Interviewer: The target is a DUF4387 domain-containing protein from Pseudomonadota, or possibly one domain of it: MSGQPQKLRELAKIVRSKNAGPFRLTFDILFADRKAFEVVRDARAITREAVARAYKIREDQISSIYEIPTGNAFKVTLHRPVVQGAMGETDVYGCQQHVPLLDLPVARG

The starting design is a minibinder of 67 residues: SLAERYYMQIVDNFLAVDPDREPEKAAAVERYQRELQRILDEAGGMSDAETARRLAALLAEVRRDLQ

This is the structural model for those sequences.
């Protein structure tokens, strides 16, 4: 039996980013149903450690990770290491900065 | 469906709350999540129209308190 983990992009319905003022970036991660949400939650795929590794930042740069179980959703907020629109940011509107989350591994459970 | 649209709008309103800056709204989200879960648990015993009506009423409360 294959033990190769899934990726978050394979389970999530919507992954999107938005600015939370000039110094924070928020990601919404929505699943189509409770089962997909629970798979990701129970695998502990979205944790401060995992997110910090994906973005190559310190864990204290993560402002919050919230679960909204009734909406089958996670909300992740980071302190922006780069001011919105600064040199080196490739997503002027903040909509593409969710890409590192898409590759988060989700252990088969 | 109409119920799904109201549901997603409620969830979007929950997602719009910044718990670091809006702790009172974040607390309201926790309360509204319990109400939403109750509707979802009861939906199997209600018509789609009844479910949509309940969700529309909740959405109105959520919009008033969170927007």
């Amino acid at each position: 039996m294959s033990g190769q983990p899934q990726k978050l992009r394979e389970l999530a319905k919507i992954v999107r980013s938005k600015n939370a003022g000039p110094f924070r970036l928020t990601f919404d991660i929505l699943f189509a149903d409770r089962k997909a949400f629970e798979v990701v939650r129970d695998a502990r795929a979205i944790t401060r450690e995992a997110v910090a590794r994906a973005y190559k930042i310190r864990e204290d740069q993560i402002s919050s990770i919230y679960e909204i179980p009734t909406g089958n959703a996670f909300k992740v907020t980071l302190h922006r290491p780069v001011v919105q629109g600064a040199m080196g940011e490739t997503d002027v509107y903040g909509c593409q900065q969710h890409v590192p989350l898409l590759d988060l591994p989700v252990a088969r459970g | 469906s109409l119920a799904e649209r109201y549901y997603m709008q409620i969830v979007d309103n929950f997602l719009a709350v910044d718990p670091d800056r809006e702790p009172e709204k974040a607390a309201a989200v926790e309360r509204y999540q319990r109400e939403l879960q109750r509707i979802l648990d009861e939906a199997g015993g209600m018509s789609d129209a009844e479910t949509a009506r309940r969700l529309a009423a909740l959405l109105a409360e959520v919009r008033r308190d969170l927007q």

Where does it sit on the target?

Designer: Across several strands and a loop. The target's strands present basic R16, R24 and K75, polar S63 and S64, and the more hydrophobic L30, Y66 and I68, while the loop holds T70 and G71. All structures and binding outcomes here are computational predictions, not assay results.

Interviewer: Call the best design so far the template. How does predicted affinity change with the binder substitution Q33I?

Designer: It falls sharply. Q33, on the binder's second helix, rests against target I68 and T70 and hydrogen bonds to T70, including its backbone. The variant has no reliable bound pose, plausibly because isoleucine's side chain cannot form those bonds.

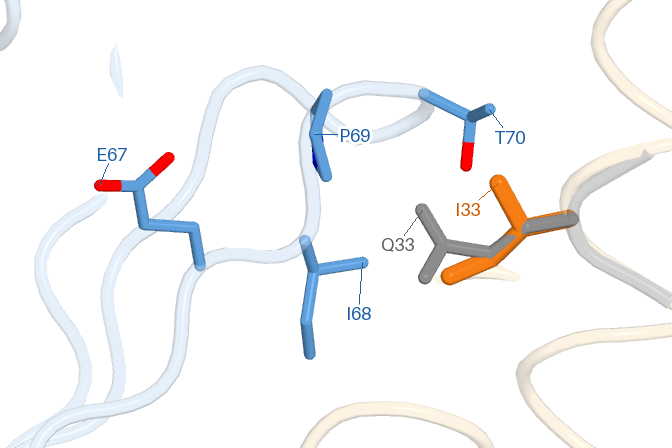
Q33I is overlaid on the template's pose, with the old side chain gray, the new one orange, and target E67, I68, P69 and T70 blue. Dashes in these pictures mark polar contacts in a single prediction; some don't hold up in repeat predictions, and the text doesn't count them.

Interviewer: Which binds more tightly, D12E+R21M or the template?

Designer: The variant, by prediction, so it becomes the template. On the first helix, E12 keeps the salt bridge that D12 makes with target R16. In the binder's loop, R21 presses a positive charge against target R24, whereas neutral M21 only grazes it. Relieving that repulsion may help, but neither substitution is tested alone.

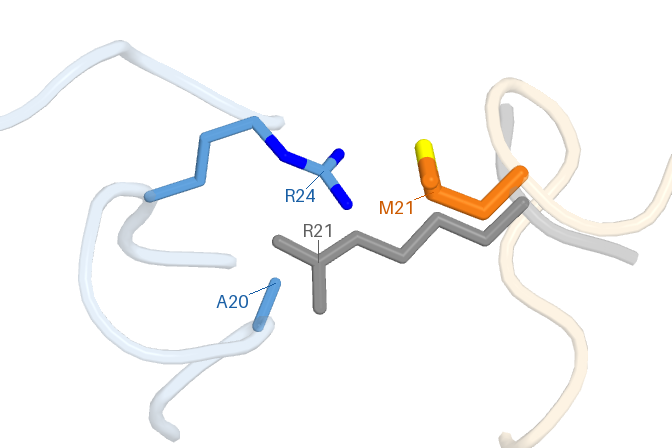
R21M is shown beside target A20 and R24.

Interviewer: Should I prioritize D20S when choosing binders to make?

Designer: No, predicted binding falls. Loop residue D20 forms a salt bridge with target R24 and hydrogen bonds to S63 and S64. Serine hydrogen bonds to R24 and S63, which probably cannot make up for losing the charge pairing and the bond to S64.

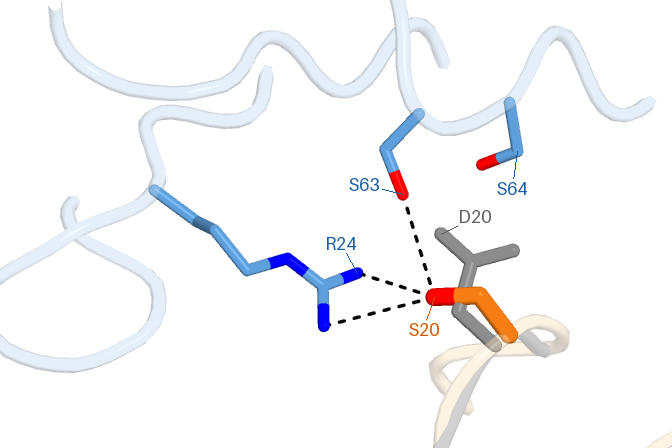
D20S is shown with target R24, S63 and S64.

Interviewer: What does E12F do to predicted affinity?

Designer: It drops steeply. Phenylalanine removes the first helix's salt bridge to target R16, and no convincing complex emerges. Both aspartate and glutamate make that bridge, suggesting that this position needs a negative charge.

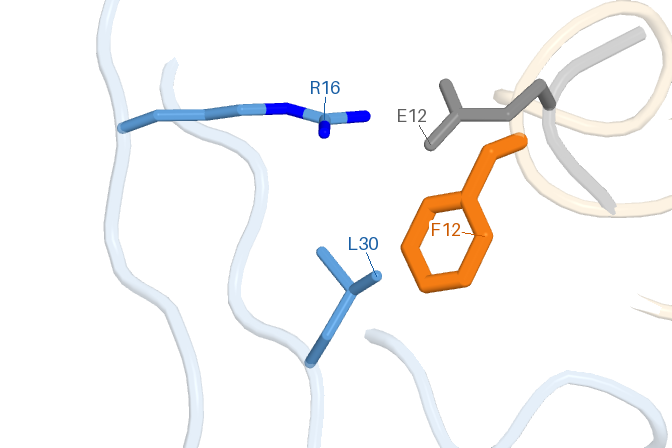
E12F is overlaid on the template's pose near target R16 and L30.

Interviewer: How does V17E compare with the template?

Designer: The template is predicted to bind far more tightly. V17, in the binder's loop, only brushes target K75, and the variant cannot be placed with confidence. An acid might seem suited to a nearby lysine, and that light contact does not explain so large a loss.

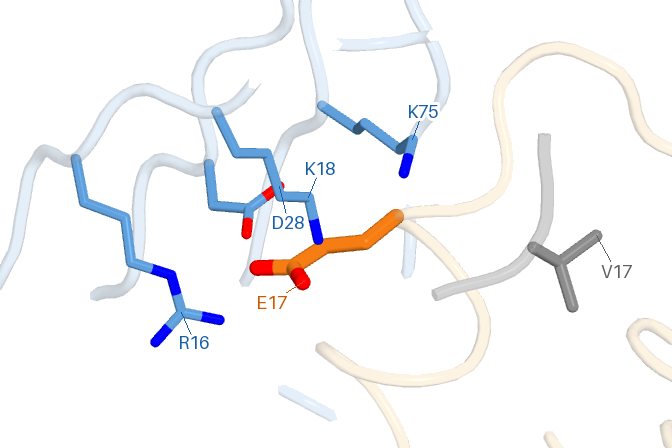
V17E is overlaid on the template's pose near target R16, K18, D28 and K75.

Interviewer: Does D48E deserve priority?

Designer: Yes, predicted binding rises, and E48 joins the template. This position is on the third helix, where neither acid makes a lasting contact with the target, so the contacts leave the gain unexplained.

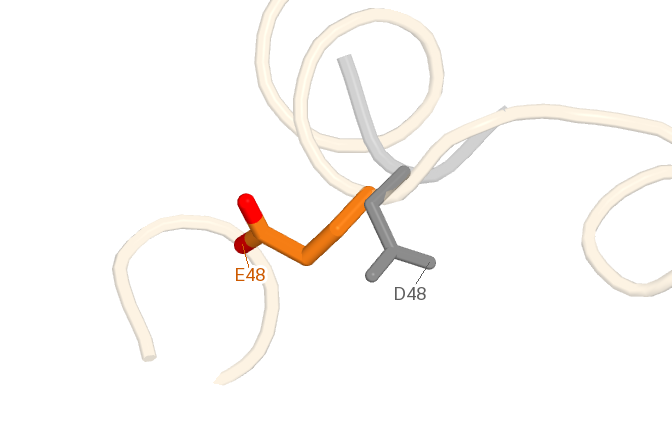
D48E is shown with no target residue close enough to draw.

Interviewer: How does affinity respond to L36S?

Designer: It is predicted to fall a long way. L36 on the second helix lies against target T70, while the serine variant has no dependable pose. Serine is small and polar, so it probably cannot cover the threonine as leucine does.

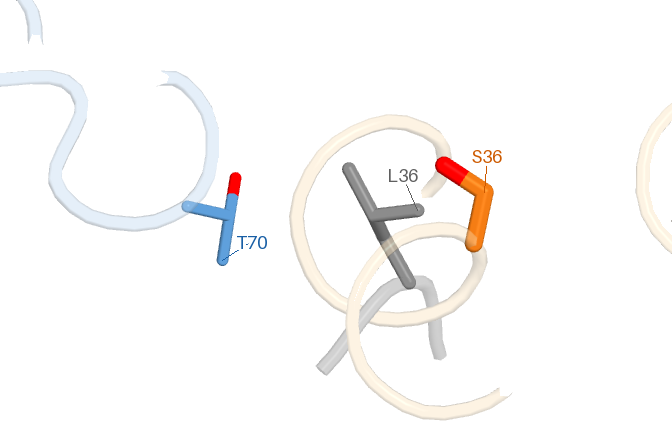
L36S is overlaid on the template's pose beside target T70.

Interviewer: Between Q33Y and the template, which binds better?

Designer: The template, by a wide predicted margin. Glutamine's fit against target I68 and T70 gives way to an uncertain placement. Tyrosine can hydrogen bond, unlike isoleucine, so the likely requirement is the particular size and geometry of glutamine's amide.

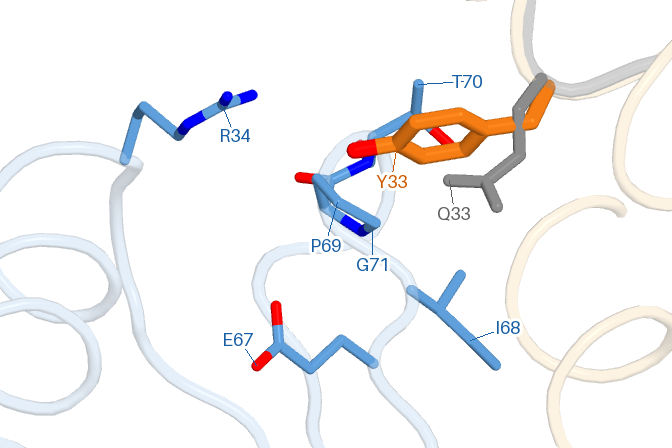
Q33Y is overlaid on the template's pose near target R34, I68, T70 and G71.

Interviewer: Is L15V one to make?

Designer: No, expected binding is much weaker. L15, at the end of the first helix, nestles among target D28, L30, I68 and K75, with backbone hydrogen bonds to K18 and K75. The variant yields no trustworthy pose. Valine is also hydrophobic, but may be too short to fill that space, and it suits helices less well.

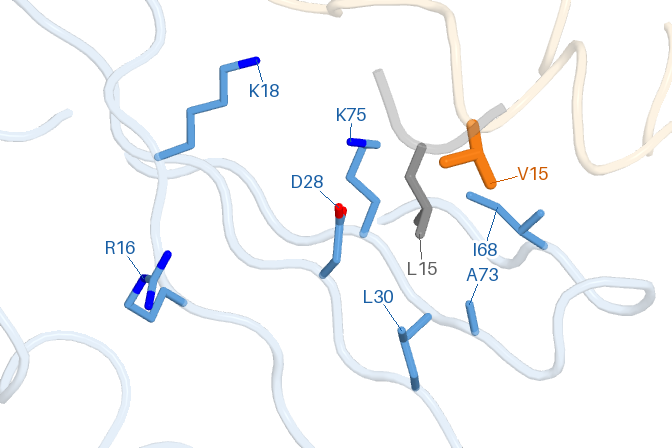
L15V is shown among target K18, D28, L30, I68 and K75.

Interviewer: Describe the effect of A28R+Q37E.

Designer: Predicted affinity falls. Both sit on the second helix, where position 28 makes no persistent target contact before or after. Q37 leans on target T70, while E37 hardly reaches it. Looser packing could contribute, though the two effects cannot be separated.

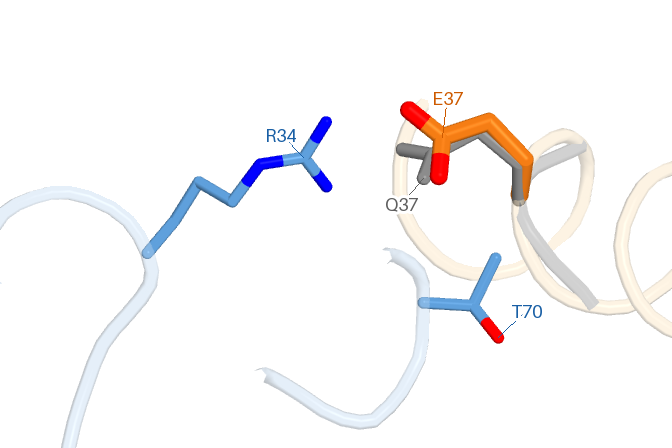
Q37E is shown with target R34 and T70.

Interviewer: Which is the tighter binder, P19I or the template?

Designer: P19I is predicted to be, and it is carried forward. Proline in this loop position contacts target Y66, while isoleucine lies against both Y66 and K75. A backbone hydrogen bond between binder A26 and target Y66 is lost, but the broader packing appears to outweigh that.

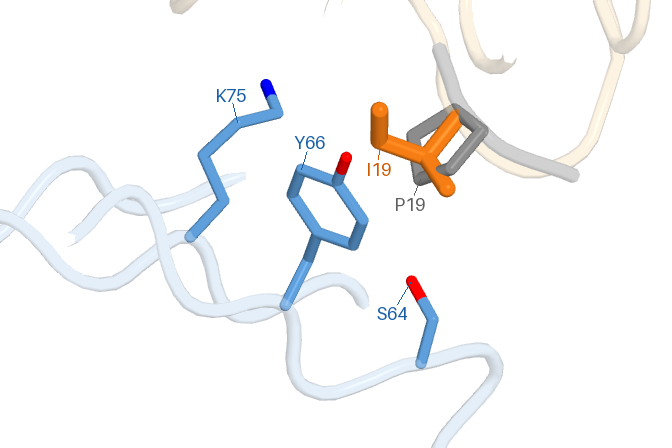
P19I is shown with target S64, Y66 and K75.

Interviewer: Would you prioritize D20Q?

Designer: No, computed binding falls sharply. Glutamine still touches and hydrogen bonds to target S63, but loses the salt bridge to R24 and the bond to S64. As with serine, a neutral polar group seems a poor replacement for this loop's aspartate.

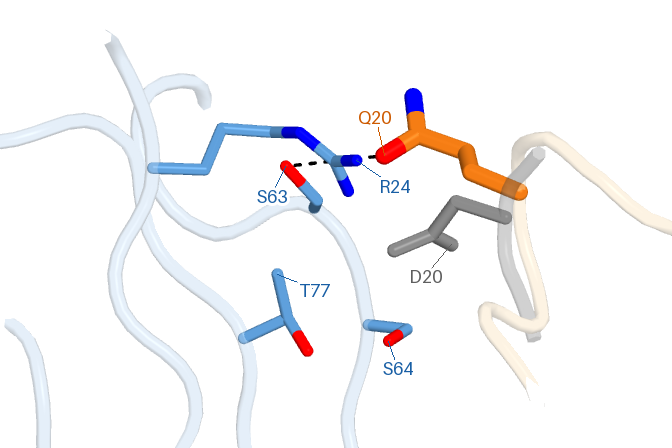
D20Q is shown with target R24, S63, S64 and T77.

Interviewer: What happens to predicted affinity with D18W?

Designer: It falls greatly. D18 is the other loop acid paired with target R24, and with tryptophan the binder has no well-defined placement. The lost charge, the added bulk or both could be responsible.

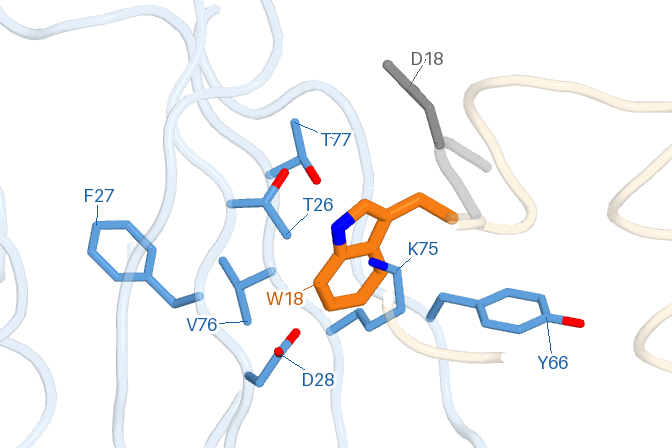
D18W is overlaid on the template's pose near target D28, Y66, K75 and T77.

Interviewer: How does Y7Q+Q33K fare against the template?

Designer: The template is expected to bind much more tightly. Y7 on the first helix and Q33 on the second both hydrogen bond to the backbone of target T70, and replacing them leaves no credible pose. That agrees with the other substitutions at 33, but Y7Q's share is unknown.

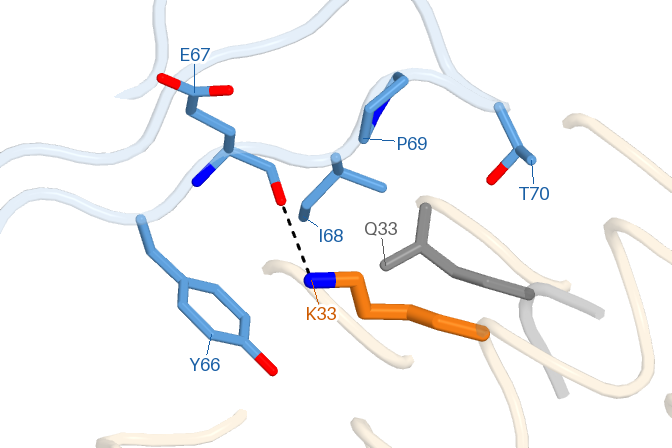
Q33K is shown with target Y66, E67, I68, P69 and T70.

Interviewer: Should F14V+D20Y be a priority?

Designer: No, predicted binding is far weaker. F14 on the first helix covers target I68, and D20 ties the binder's loop to target R24, S63 and S64. The variant's position on the target is uncertain. Losing the aspartate could be enough, so this says little about F14 alone.

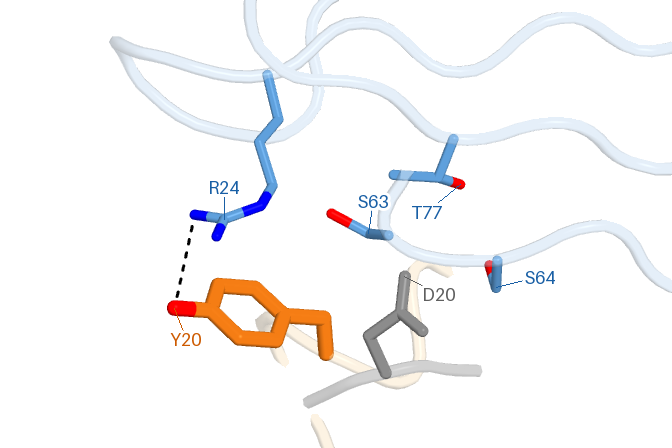
D20Y is shown with target R24, S63, S64 and T77.

Interviewer: Which way does M21E+V29M move affinity?

Designer: Down, in the prediction. Loop residue E21, like M21, only skims target R24 and forms no salt bridge. On the second helix, M29 rests on target Y66, which V29 scarcely meets. These contacts do not account for the decline, and neither substitution can be singled out.

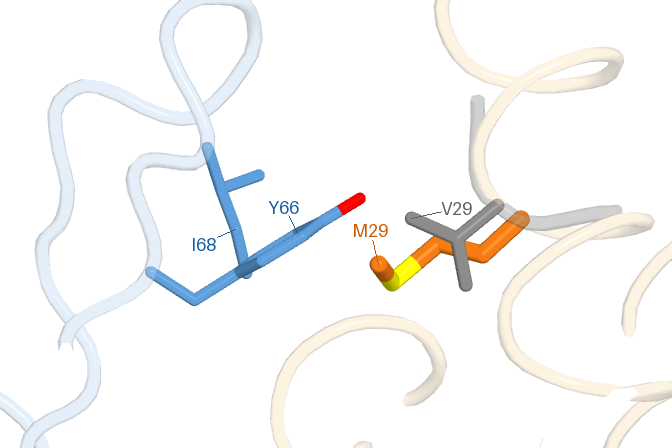
V29M is shown with target Y66 and I68.

Interviewer: Does L40F or the template bind more tightly?

Designer: Neither, as their predicted binding is about equal, and the template stays. Both side chains on the second helix just graze target T70, so the ring apparently adds little.

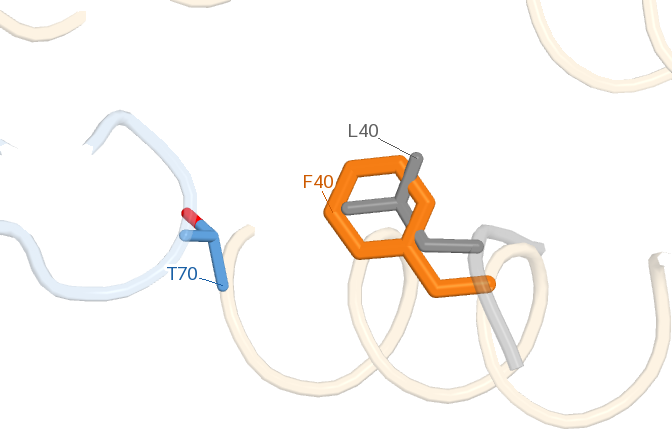
L40F is shown beside target T70.

Interviewer: Is there a reason to prioritize M8F+A26L?

Designer: No particular reason: predicted binding is about the same, so neither is kept. On the first helix, F8 loses methionine's faint contact with target L30. On the second, L26 settles against target Y66, which alanine only brushes. The effects may cancel, or both may be small.

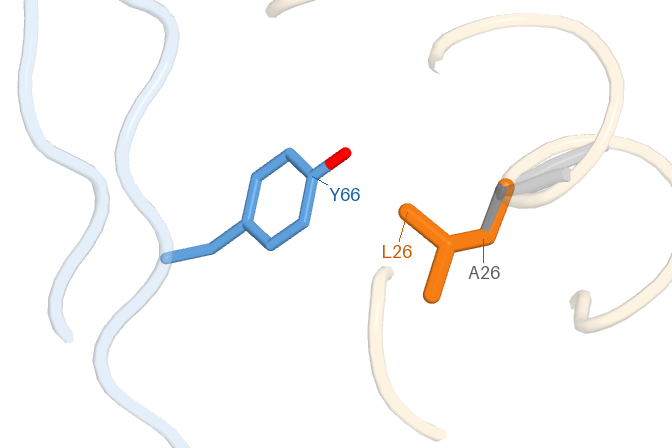
A26L is shown beside target Y66.

Interviewer: Which design is best overall?

Designer: The one carrying D12E+P19I+R21M+D48E, which has a confidently modelled interface and is predicted to bind far better than the start: SLAERYYMQIVENFLAVDIDMEPEKAAAVERYQRELQRILDEAGGMSEAETARRLAALLAEVRRDLQ

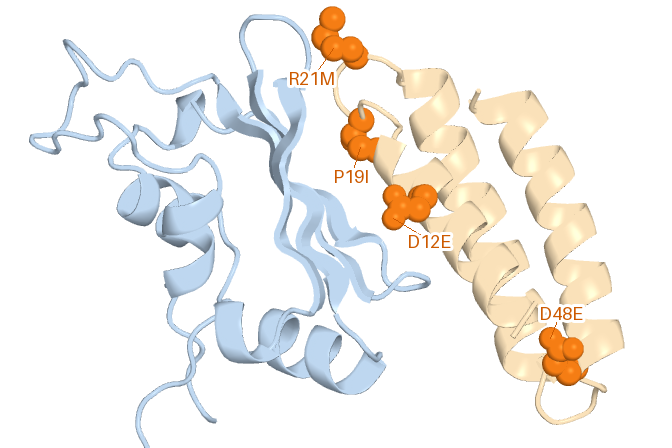
The final complex shows the target in pale blue and the binder in pale orange, with side chains that differ from the start as orange spheres.

Interviewer: What does this target want from a binder?

Designer: The predictions favor acids facing its arginines: binder position 12 for target R16, and positions 18 and 20 for target R24, with D20 also bonding to the target's S63 and S64. Neutral methionine at binder position 21 is favored over arginine, though only tested together with D12E.

They also favor leucine at binder position 15, among target D28, L30, I68 and K75, and isoleucine at 19, against target Y66 and K75. Around target T70, they favor the binder's Q33 for hydrogen bonding and L36 for packing. Binder Y7 and F14 contact target T70 and I68 respectively, but their individual importance is unresolved. Binder E48 is favored for no evident reason at the interface.

The predictions argue against removing those interface acids, shortening either leucine, replacing Q33 or putting glutamate at 17. Larger side chains at binder positions 26, 29 and 40 bring no predicted gain in the variants that carry them, so extra bulk or contact alone is not a reason to choose a design.